Mutations in an antibody Fv directed at a carrier domain-containing protein

The starting design is an antibody Fv modelled against a largely helical site on a carrier domain-containing protein from Pseudomonadota.

Target sequence: MQSFEENLAKLCVLLQEHAKGDVVVNSDTRLSSELGIDSARLMEVLLEVEDAFDVSIPLNVLPNVYTVSDLCSELQKILGARR

Starting design: VH: DVQLQESGPSLVKPSQTLSLTCSVTGDSITSGFWSWIRKFPGNRLEYMGYVSFRGSTLYNPSLKSRISITRDTSKNQYYLDLNSVTTEDTATYYCANILRFYWGQGTLVTVSA VL: DIVLTQSPATLSVTPGNSVSLSCRASQSVRSLLHWYQQKSHESPRLLIKYGSRRASGIPSRFRGRGRGTRFRLSINSVETEDFGMYFCQQLRSFPYTFGGGTKLEIK

In silico complex, binder last:
């Protein structure tokens, strides 16, 4: 089981490819306002994250996911439940 | 057990609107990306567009002003409207959730005068 | 649009022999490519997701590999139930296009 910090680092690297301009992705980066993740980009991000972590993200949790750290917390829950 | 089922007319006249319904059971349409895909004679597949769990839509530019995908969350259904059809729109139409890999059985729609 | 070119268009094989199907993308799709099987009068059946991951319930004789622009689907020791159409689909960039398909038929 990867630690939260290891998963967060992996997630930040992955999301950096979606960042525009000089945005440096970190745990506090906001998915919508700072990464510009709209409907089309959300699908892209979900596909890439689900591939990278080999998970299926329940989409009903996404209304409570605002930052990269929030997304990583949901990933950690899914990965932990697989034991 | 998630199931998607297409319904609607099998014959539509040119210049009319092709209207189809996808009924979803076993999952809520508020929890996925819900697509329409069509397969032309000759086995060519075309991704038409989706309506998301938040109700937003995205359409293939090849269909732009002709396509509308809507939903009714109280019926757990989503819909395809394709305006101004021609014989080139004759195809088998599938509803699908491509993120979770669920497909309906498909419905053949023939556009003929 | 990302164009997926599948080859060959038709592949004739004697059951028991092995085959390899190709899908080439006009630009990188990273690993975001899936393989489907479609038999006559059926909906598509997912075989391989993300280039190399077998879907649940898919026999181990099906194997996918590739990343970027070149992908292959291998079927070791083809069985009579494997005949039908095979399609690749990319999910890297909207619209999520399909390849033209490969028909696998009995020789």
């Amino acid at each position: 089981m990867q630690s939260f910090e290891e998963n967060l680092a992996k997630l930040c690297v992955l999301l950096q490819e979606h960042a525009k301009g000089d945005v440096v992705v970190n745990s506090d980066t906001r998915l919508s306002s700072e990464l510009g993740i709209d409907s089309a980009r959300l699908m892209e991000v979900l596909l890439e994250v689900e591939d990278a972590f080999d998970v299926s993200i329940p989409l009903n949790v996404l209304p409570n996911v605002y930052t990269v750290s929030d997304l990583c917390s949901e990933l950690q829950k899914i990965l932990g439940a697989r034991r | 057990d998630v199931q998607l089922q297409e319904s609607g007319p099998s014959l539509v006249k040119p210049s009319q609107t092709l209207s189809l319904t996808c009924s979803v059971t076993g999952d809520s349409i508020t929890s996925g990306f819900w697509s329409w895909i069509r397969k032309f004679p000759g086995n060519r597949l075309e991704y038409m567009g989706y309506v998301s769990f938040r109700g937003s839509t995205l359409y293939n530019p090849s269909l732009k002003s002709r396509i509308s995908i809507t939903r009714d969350t109280s019926k757990n259904q989503y819909y395809l409207d394709l305006n101004s059809v021609t014989t080139e729109d004759t195809a088998t139409y599938y509803c699908a959730n491509i993120l979770r890999f669920y497909w309906g059985q498909g419905t053949l729609v023939t556009v003929s005068a | 649009d990302i164009v997926l070119t599948q080859s060959p268009a038709t592949l004739s094989v004697t059951p028991g022999n092995s085959v390899s199907l190709s899908c080439r993308a006009s630009q990188s799709v990273r690993s975001l490519l899936h393989w489907y099987q479609q038999k006559s009068h059926e909906s598509p059946r997912l075989l391989i997701k993300y280039g190399s991951r077998r879907a649940s319930g898919i026999p181990s004789r099906f194997r996918g590999r590739g990343r970027g622009t070149r992908f292959r689907l291998s079927i070791n020791s083809v069985e009579t139930e494997d005949f039908g159409m095979y399609f690749c689909q990319q999910l890297r960039s909207f619209p999520y296009t399909f390849g033209g398909g490969t028909k696998l038929e009995i020789k």

Heavy- and light-chain residues carry the prefixes H: and L:, and unprefixed residues belong to the target. Numbering is sequential along each chain. The heavy chain covers hydrophobic L42, M43, L47, L59 and L62 and reaches S39 and E50, while the light chain shares M43 and L47 and faces acidic E17, E44, E48, D51 and D54. All structures and binding effects described here are computed rather than measured. Each candidate is built from, and compared with, the baseline, the best design up to that point.

1. H:L99F enlarges a CDR-H3 leucine resting on L47, and L:R30Y replaces a CDR-L1 arginine salt-bridged to E17 and E48. The candidate is predicted to bind much worse, and the starting design remains the baseline. No reliable pose emerges. Tyrosine cannot supply the charge pairing, and phenylalanine may crowd L47.

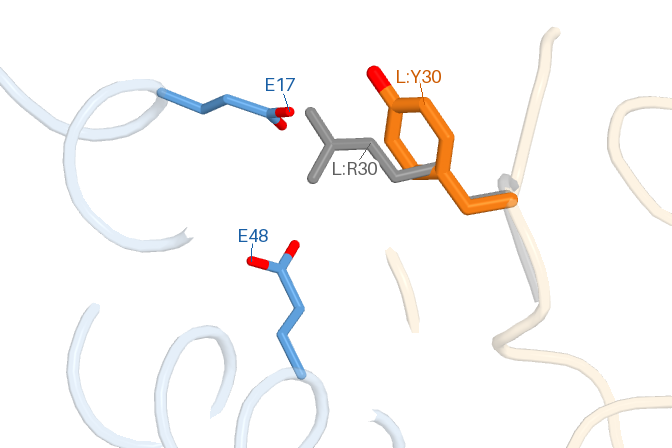
L:R30Y beside E17 and E48, overlaid on the baseline pose, with the old side chain gray, the new one orange and target residues blue. Here and below, any dashes link polar atoms that lie close in one sampled model; only those that persist from model to model count as bonds in the text.

2. H:S31K alters a CDR-H1 serine grazing L59, while H:R100P replaces a CDR-H3 arginine that pairs with E50 and hydrogen-bonds to the I57 backbone. A large predicted loss follows. The binding mode is uncertain, but proline can make neither of the arginine's bonds, a plausible cause.

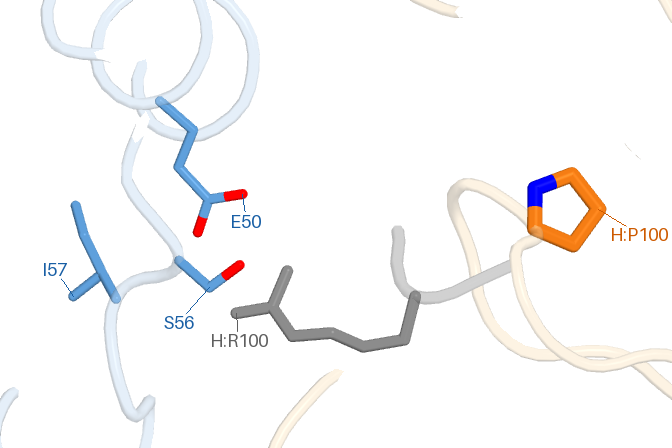
H:R100P near E50, S56 and I57, overlaid on the baseline pose.

3. H:R54S shortens a CDR-H2 arginine in marginal contact with L42, and L:R92N removes the CDR-L3 partner of E44. Predicted affinity is lower. The Fv cannot be placed with confidence, though the missing salt bridge is a likelier explanation than the peripheral change.

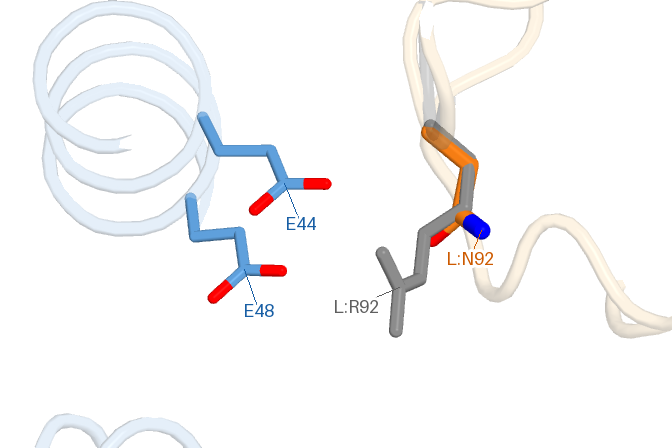
L:R92N near E44 and E48, overlaid on the baseline pose.

4. L:Y50G and L:R53G strip two CDR-L2 side chains. The tyrosine lies against D51, and the arginine pairs with D51 and D54 and bonds to the D51 backbone. This candidate comes out far behind in the prediction, without a dependable pose. Glycines offer neither packing surface nor charge, and may also loosen the loop.

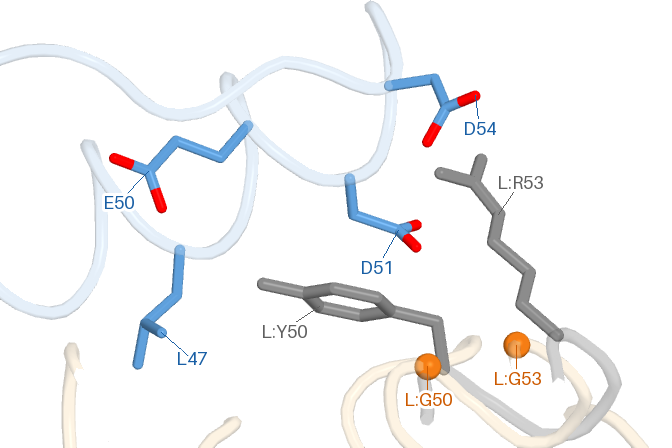
L:Y50G and L:R53G with L47, E50, D51 and D54.

5. H:R54L changes the arginine at the edge of L42, and L:Y96R replaces a CDR-L3 tyrosine lying on M43. The pair is predicted to bind much worse. Its contacts are unresolved, but exchanging an aromatic ring for a charge beside methionine is probably costly.

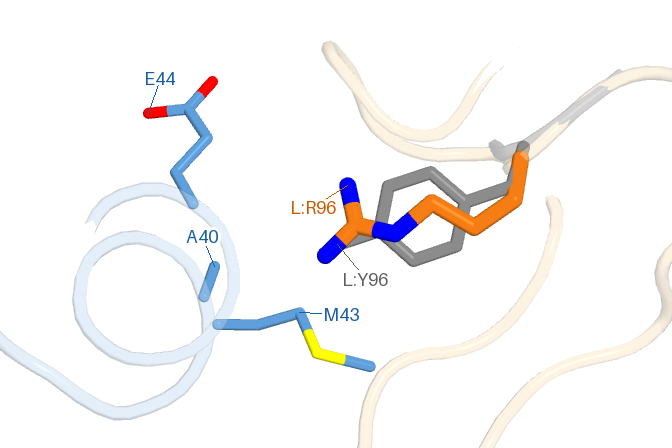
L:Y96R near A40, M43 and E44, overlaid on the baseline pose.

6. H:S31D puts an acid where serine brushes L59, and H:L99F again enlarges the leucine on L47. Predicted affinity is far lower, and no trustworthy pose results. Sharing H:L99F with candidate 1 suggests that the ring fits poorly, although neither candidate isolates it.

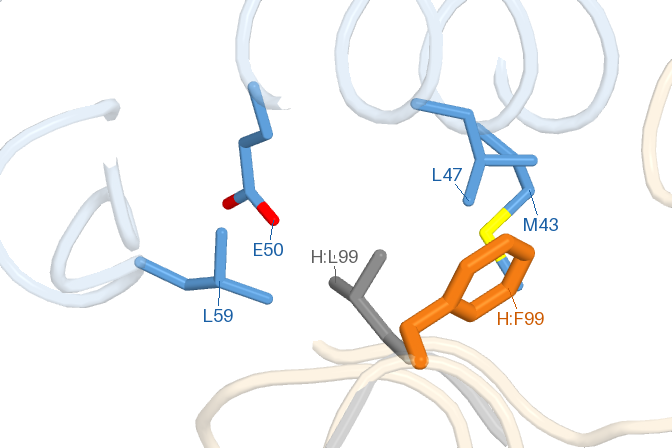
H:L99F among M43, L47, E50 and L59, overlaid on the baseline pose.

7. H:R54F replaces the arginine skirting L42, and L:Y50R replaces the tyrosine against D51. The result is a large predicted loss, with the arrangement of the complex in doubt. Although arginine might seem suited to an acidic neighbour, the tyrosine's flat surface may matter more here.

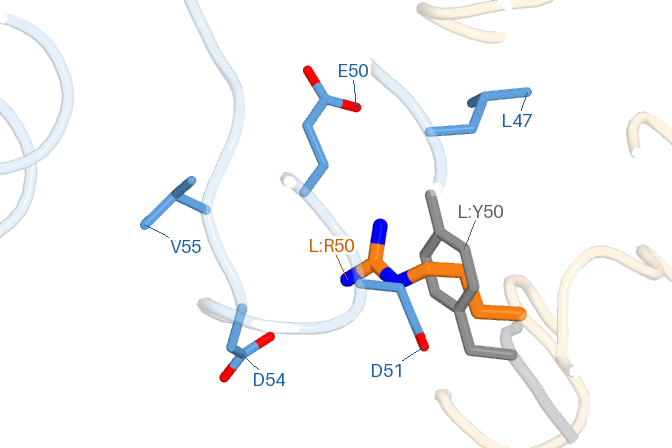
L:Y50R with L47, E50, D51, D54 and V55.

8. H:G32A adds a methyl group to a CDR-H1 glycine just within reach of L59, and H:I98M changes a CDR-H3 isoleucine seated on M43. The candidate falls far behind in the prediction. No firm pose is available to explain why such modest changes cost so much, though space may be tight.

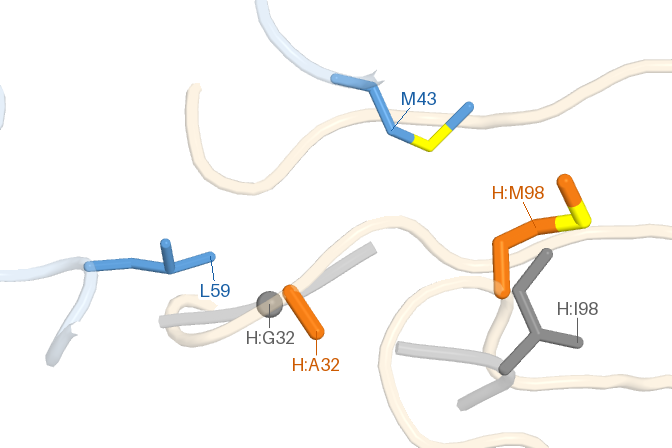
H:G32A and H:I98M with M43 and L59.

9. H:R100I replaces the arginine bonded to E50 and I57, and L:Y50H places a smaller ring where tyrosine meets D51. Binding is predicted to be much worse, and the pose is unreliable. As in candidate 2, the arginine's polar bonds cannot form, though the histidine may contribute too.

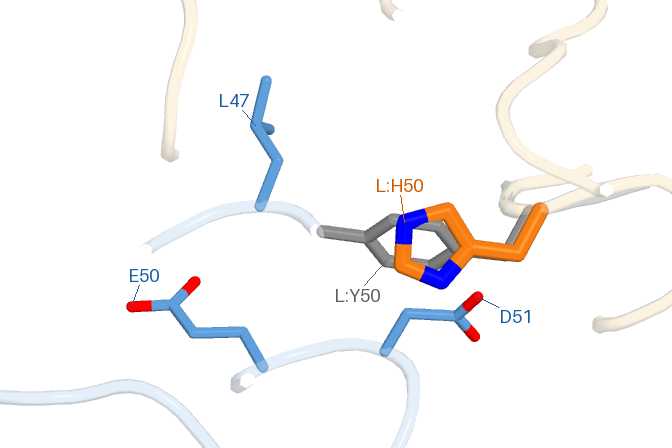
L:Y50H near L47, E50 and D51, overlaid on the baseline pose.

10. H:Y50N shortens a CDR-H2 tyrosine hydrogen-bonded to S39, and H:I98P replaces the isoleucine on M43. The candidate is predicted to bind better and becomes the baseline. H:N50 only skims A40 and M43, while H:P98 keeps the M43 contact. Elsewhere, H:L99 gains L46 and L59, and L:Y96 forms a hydrogen bond to E44. A smaller side chain and a stiffer CDR-H3 may together let the Fv seat more closely.

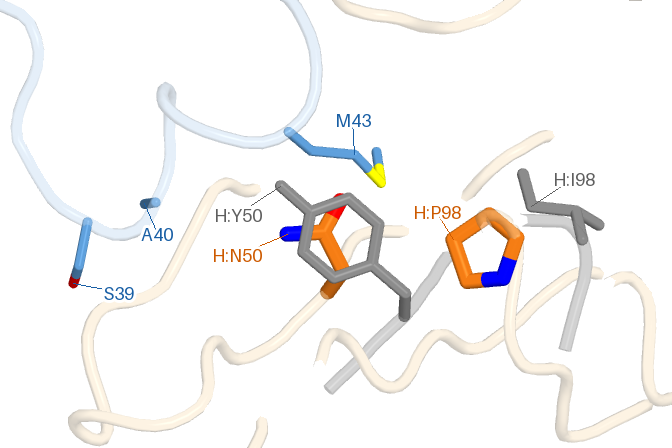
H:Y50N and H:I98P with S39, A40 and M43.

11. H:S31N changes a serine now resting on L59 and N60, and H:S56D changes a CDR-H2 serine that bonds to S39 and contacts A40. A predicted gain results, and both mutations are carried forward. H:N31 lies against N60. H:D56 keeps the serine's contacts and adds a hydrogen bond to the S39 backbone, which may outweigh repulsion from nearby D38.

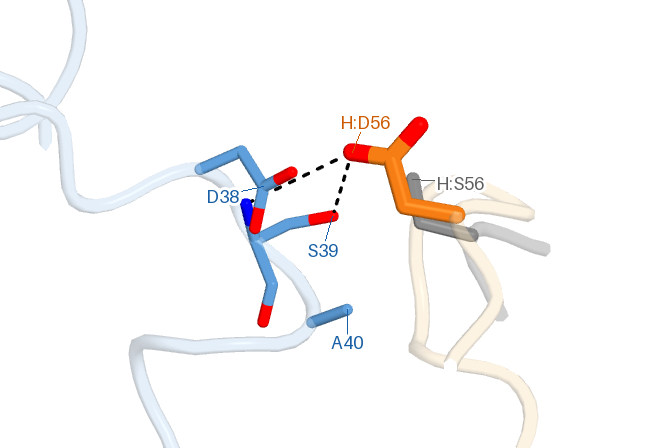
H:S56D with D38, S39 and A40.

12. H:R54D replaces an arginine that now contacts S39 and Y66 and bonds to the P63 backbone, while L:L32V trims a CDR-L1 leucine on L47. Predicted affinity is higher, making this the new baseline. H:D54 hydrogen-bonds to S39 and L:V32 retains L47, although H:F33 leaves A40 and H:S52 loses its bond to S39. Aspartate may suit the S39 hydroxyl, but these exchanges do not clearly explain the gain.

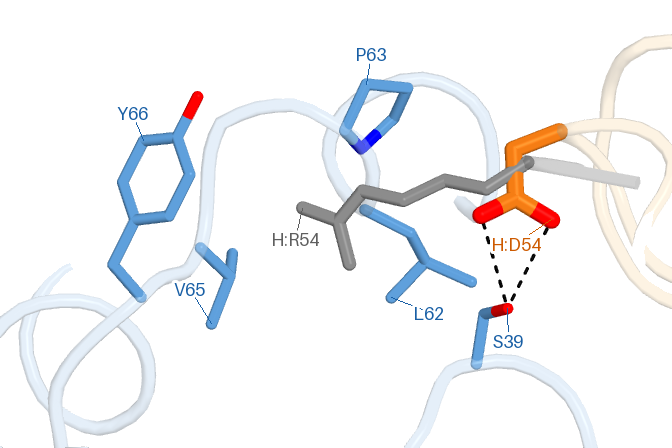
H:R54D with S39, L62, P63, V65 and Y66.

13. H:N31S restores serine where asparagine meets L59 and N60, and H:R100E reverses the charge of the arginine engaging E50, I57 and L59. The candidate is predicted to bind much worse. H:S31 makes only faint contact, H:E100 merely grazes L59, and L:R30 loses its salt bridge to E48. An acid in place of E50's partner is the likely problem, consistent with candidates 2 and 9.

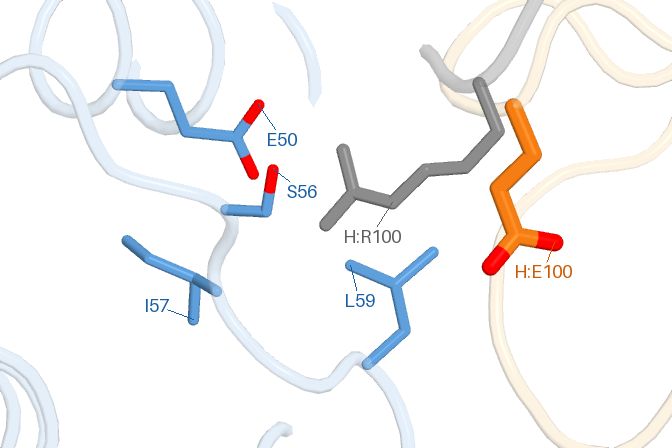
H:R100E with E50, S56, I57 and L59.

14. H:N31Q lengthens the asparagine on L59 and N60, and L:Y96R replaces the tyrosine that lies against M43 and E44 and bonds to the latter. The predicted loss is large. H:Q31 retains N60 and L:R96 retains M43, but no salt bridge replaces the bond to E44. H:F33 also loses L62, and H:F53 loses S39 and P63. With candidate 5, this suggests that arginine cannot stand in for the tyrosine.

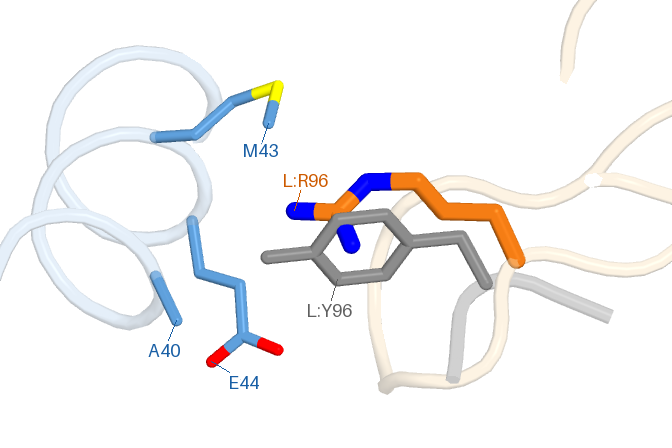
L:Y96R with A40, M43 and E44.

15. H:G32K puts a long side chain where glycine borders L59 and L62, and L:R92S removes an arginine now paired with E17 and E48. The candidate comes out far behind in the prediction and has no credible pose. Crowding of the leucines, loss of charge pairing, or both could be responsible.

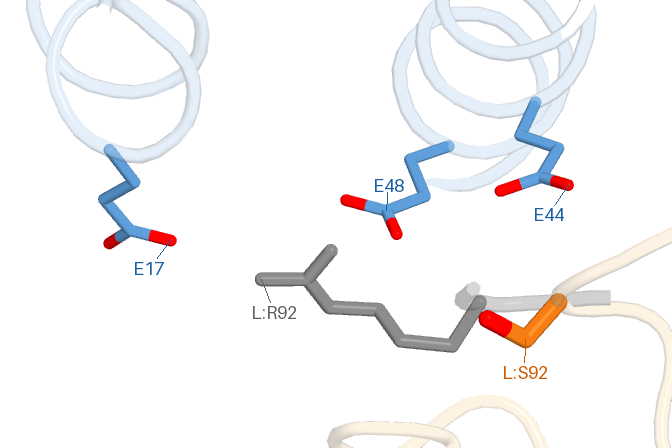
L:R92S with E17, E44 and E48.

16. H:F33V shrinks a CDR-H1 phenylalanine spanning L42, M43, L46 and L62, while H:N50Y restores tyrosine where asparagine skims A40 and M43. Predicted affinity is much lower. Both new residues contact only M43. H:F53 moves from S39 and L42 to L59, H:D54 loses its bond to S39, and L:R30 gains packing against E48. Valine is probably too small to cover the hydrophobic patch, and the tyrosine evidently does not compensate.

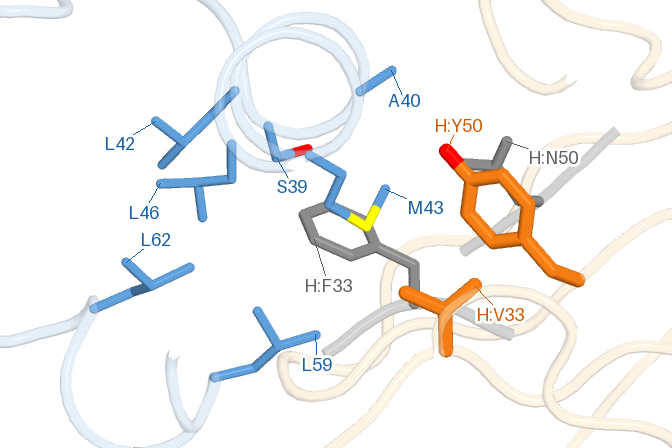
H:F33V and H:N50Y with S39, L42, M43, L46 and L62.

17. L:L91V shortens a CDR-L3 leucine on L47, and L:F94Y adds a hydroxyl to a phenylalanine whose backbone hydrogen-bonds to E44. Predicted affinity is essentially unchanged, and the baseline stands. L:V91 still meets L47, whereas L:Y94 only brushes R41 and E44. Valine appears sufficient here, and the backbone bond may be dispensable.

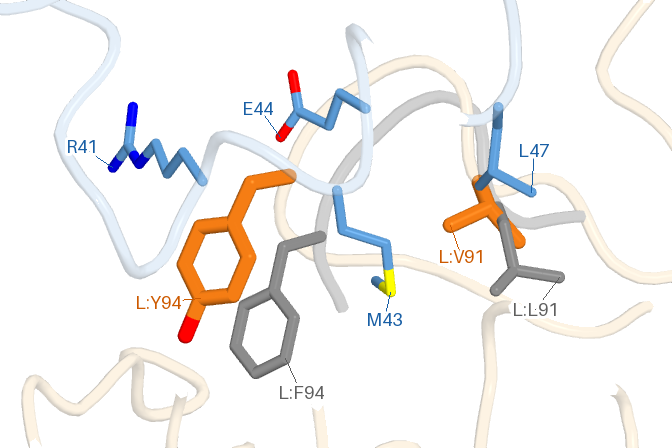
L:L91V and L:F94Y with R41, M43, E44 and L47.

18. H:G32D introduces an acid at the glycine near L59 and L62, and L:F94Y again changes the residue whose backbone bonds to E44. The candidate is predicted to bind much worse. H:D32 presses on L59, and L:Y94 scarcely reaches E44. H:F33 shifts from L62 to L59, H:F53 loses P63 and H:L99 loses L59, although H:S52 regains its bond to S39. Because candidate 17 tolerates L:F94Y, the aspartate is the likelier cause, perhaps by disturbing the packing around L59.

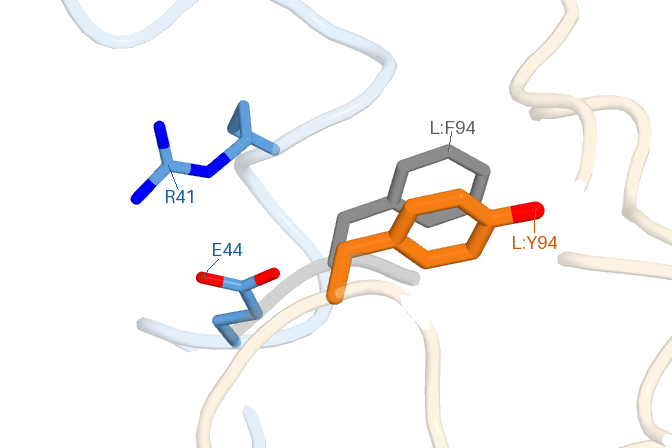
L:F94Y with R41 and E44.

The best design overall is candidate 12, carrying H:S31N, H:Y50N, H:R54D, H:S56D, H:I98P and L:L32V. It has a confidently modelled interface and is predicted to bind much better than the starting design. Its mutations arrive in pairs, so none can be credited individually.

Final design: VH: DVQLQESGPSLVKPSQTLSLTCSVTGDSITNGFWSWIRKFPGNRLEYMGNVSFDGDTLYNPSLKSRISITRDTSKNQYYLDLNSVTTEDTATYYCANPLRFYWGQGTLVTVSA VL: DIVLTQSPATLSVTPGNSVSLSCRASQSVRSVLHWYQQKSHESPRLLIKYGSRRASGIPSRFRGRGRGTRFRLSINSVETEDFGMYFCQQLRSFPYTFGGGTKLEIK

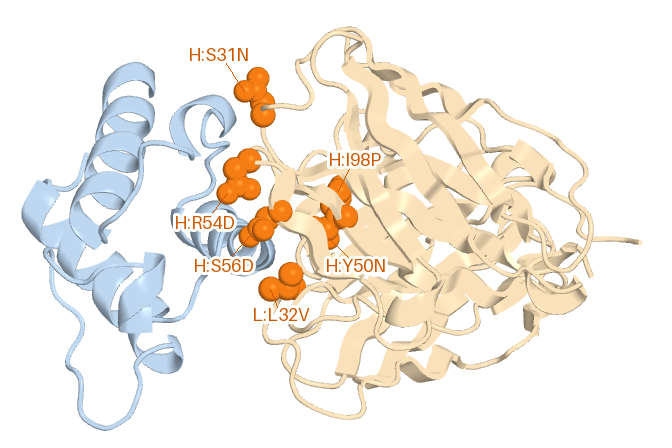
The final complex, with the target pale blue, the binder pale orange and side chains that differ from the start as orange spheres.

For this target, the predictions favor a closely fitted hydrophobic centre. Aromatic H:F33 and H:F53 cover the patch around L42 and L62, leucine at H:99 spans M43, L46, L47 and L59, and proline at H:98 meets M43, with a small neighbour in H:N50. Valine or leucine at L:32 and L:91 appears adequate against L47.

Around that centre, the predictions favor arginines facing the acidic rim: H:R100 at E50, L:R30 and L:R92 at E17 and E48, and L:R53 at D51 and D54. Tyrosines suit L:50, against L47 and D51, and L:96, against M43 and E44. At the other edge, short polar side chains fit, with H:D54 and H:D56 accepting hydrogen bonds from S39 and H:N31 beside N60.

Subject to the same pairing of mutations, the predictions argue against removing the rim arginines, converting either light-chain tyrosine to arginine, shrinking H:F33, enlarging H:L99 or adding a side chain at H:G32.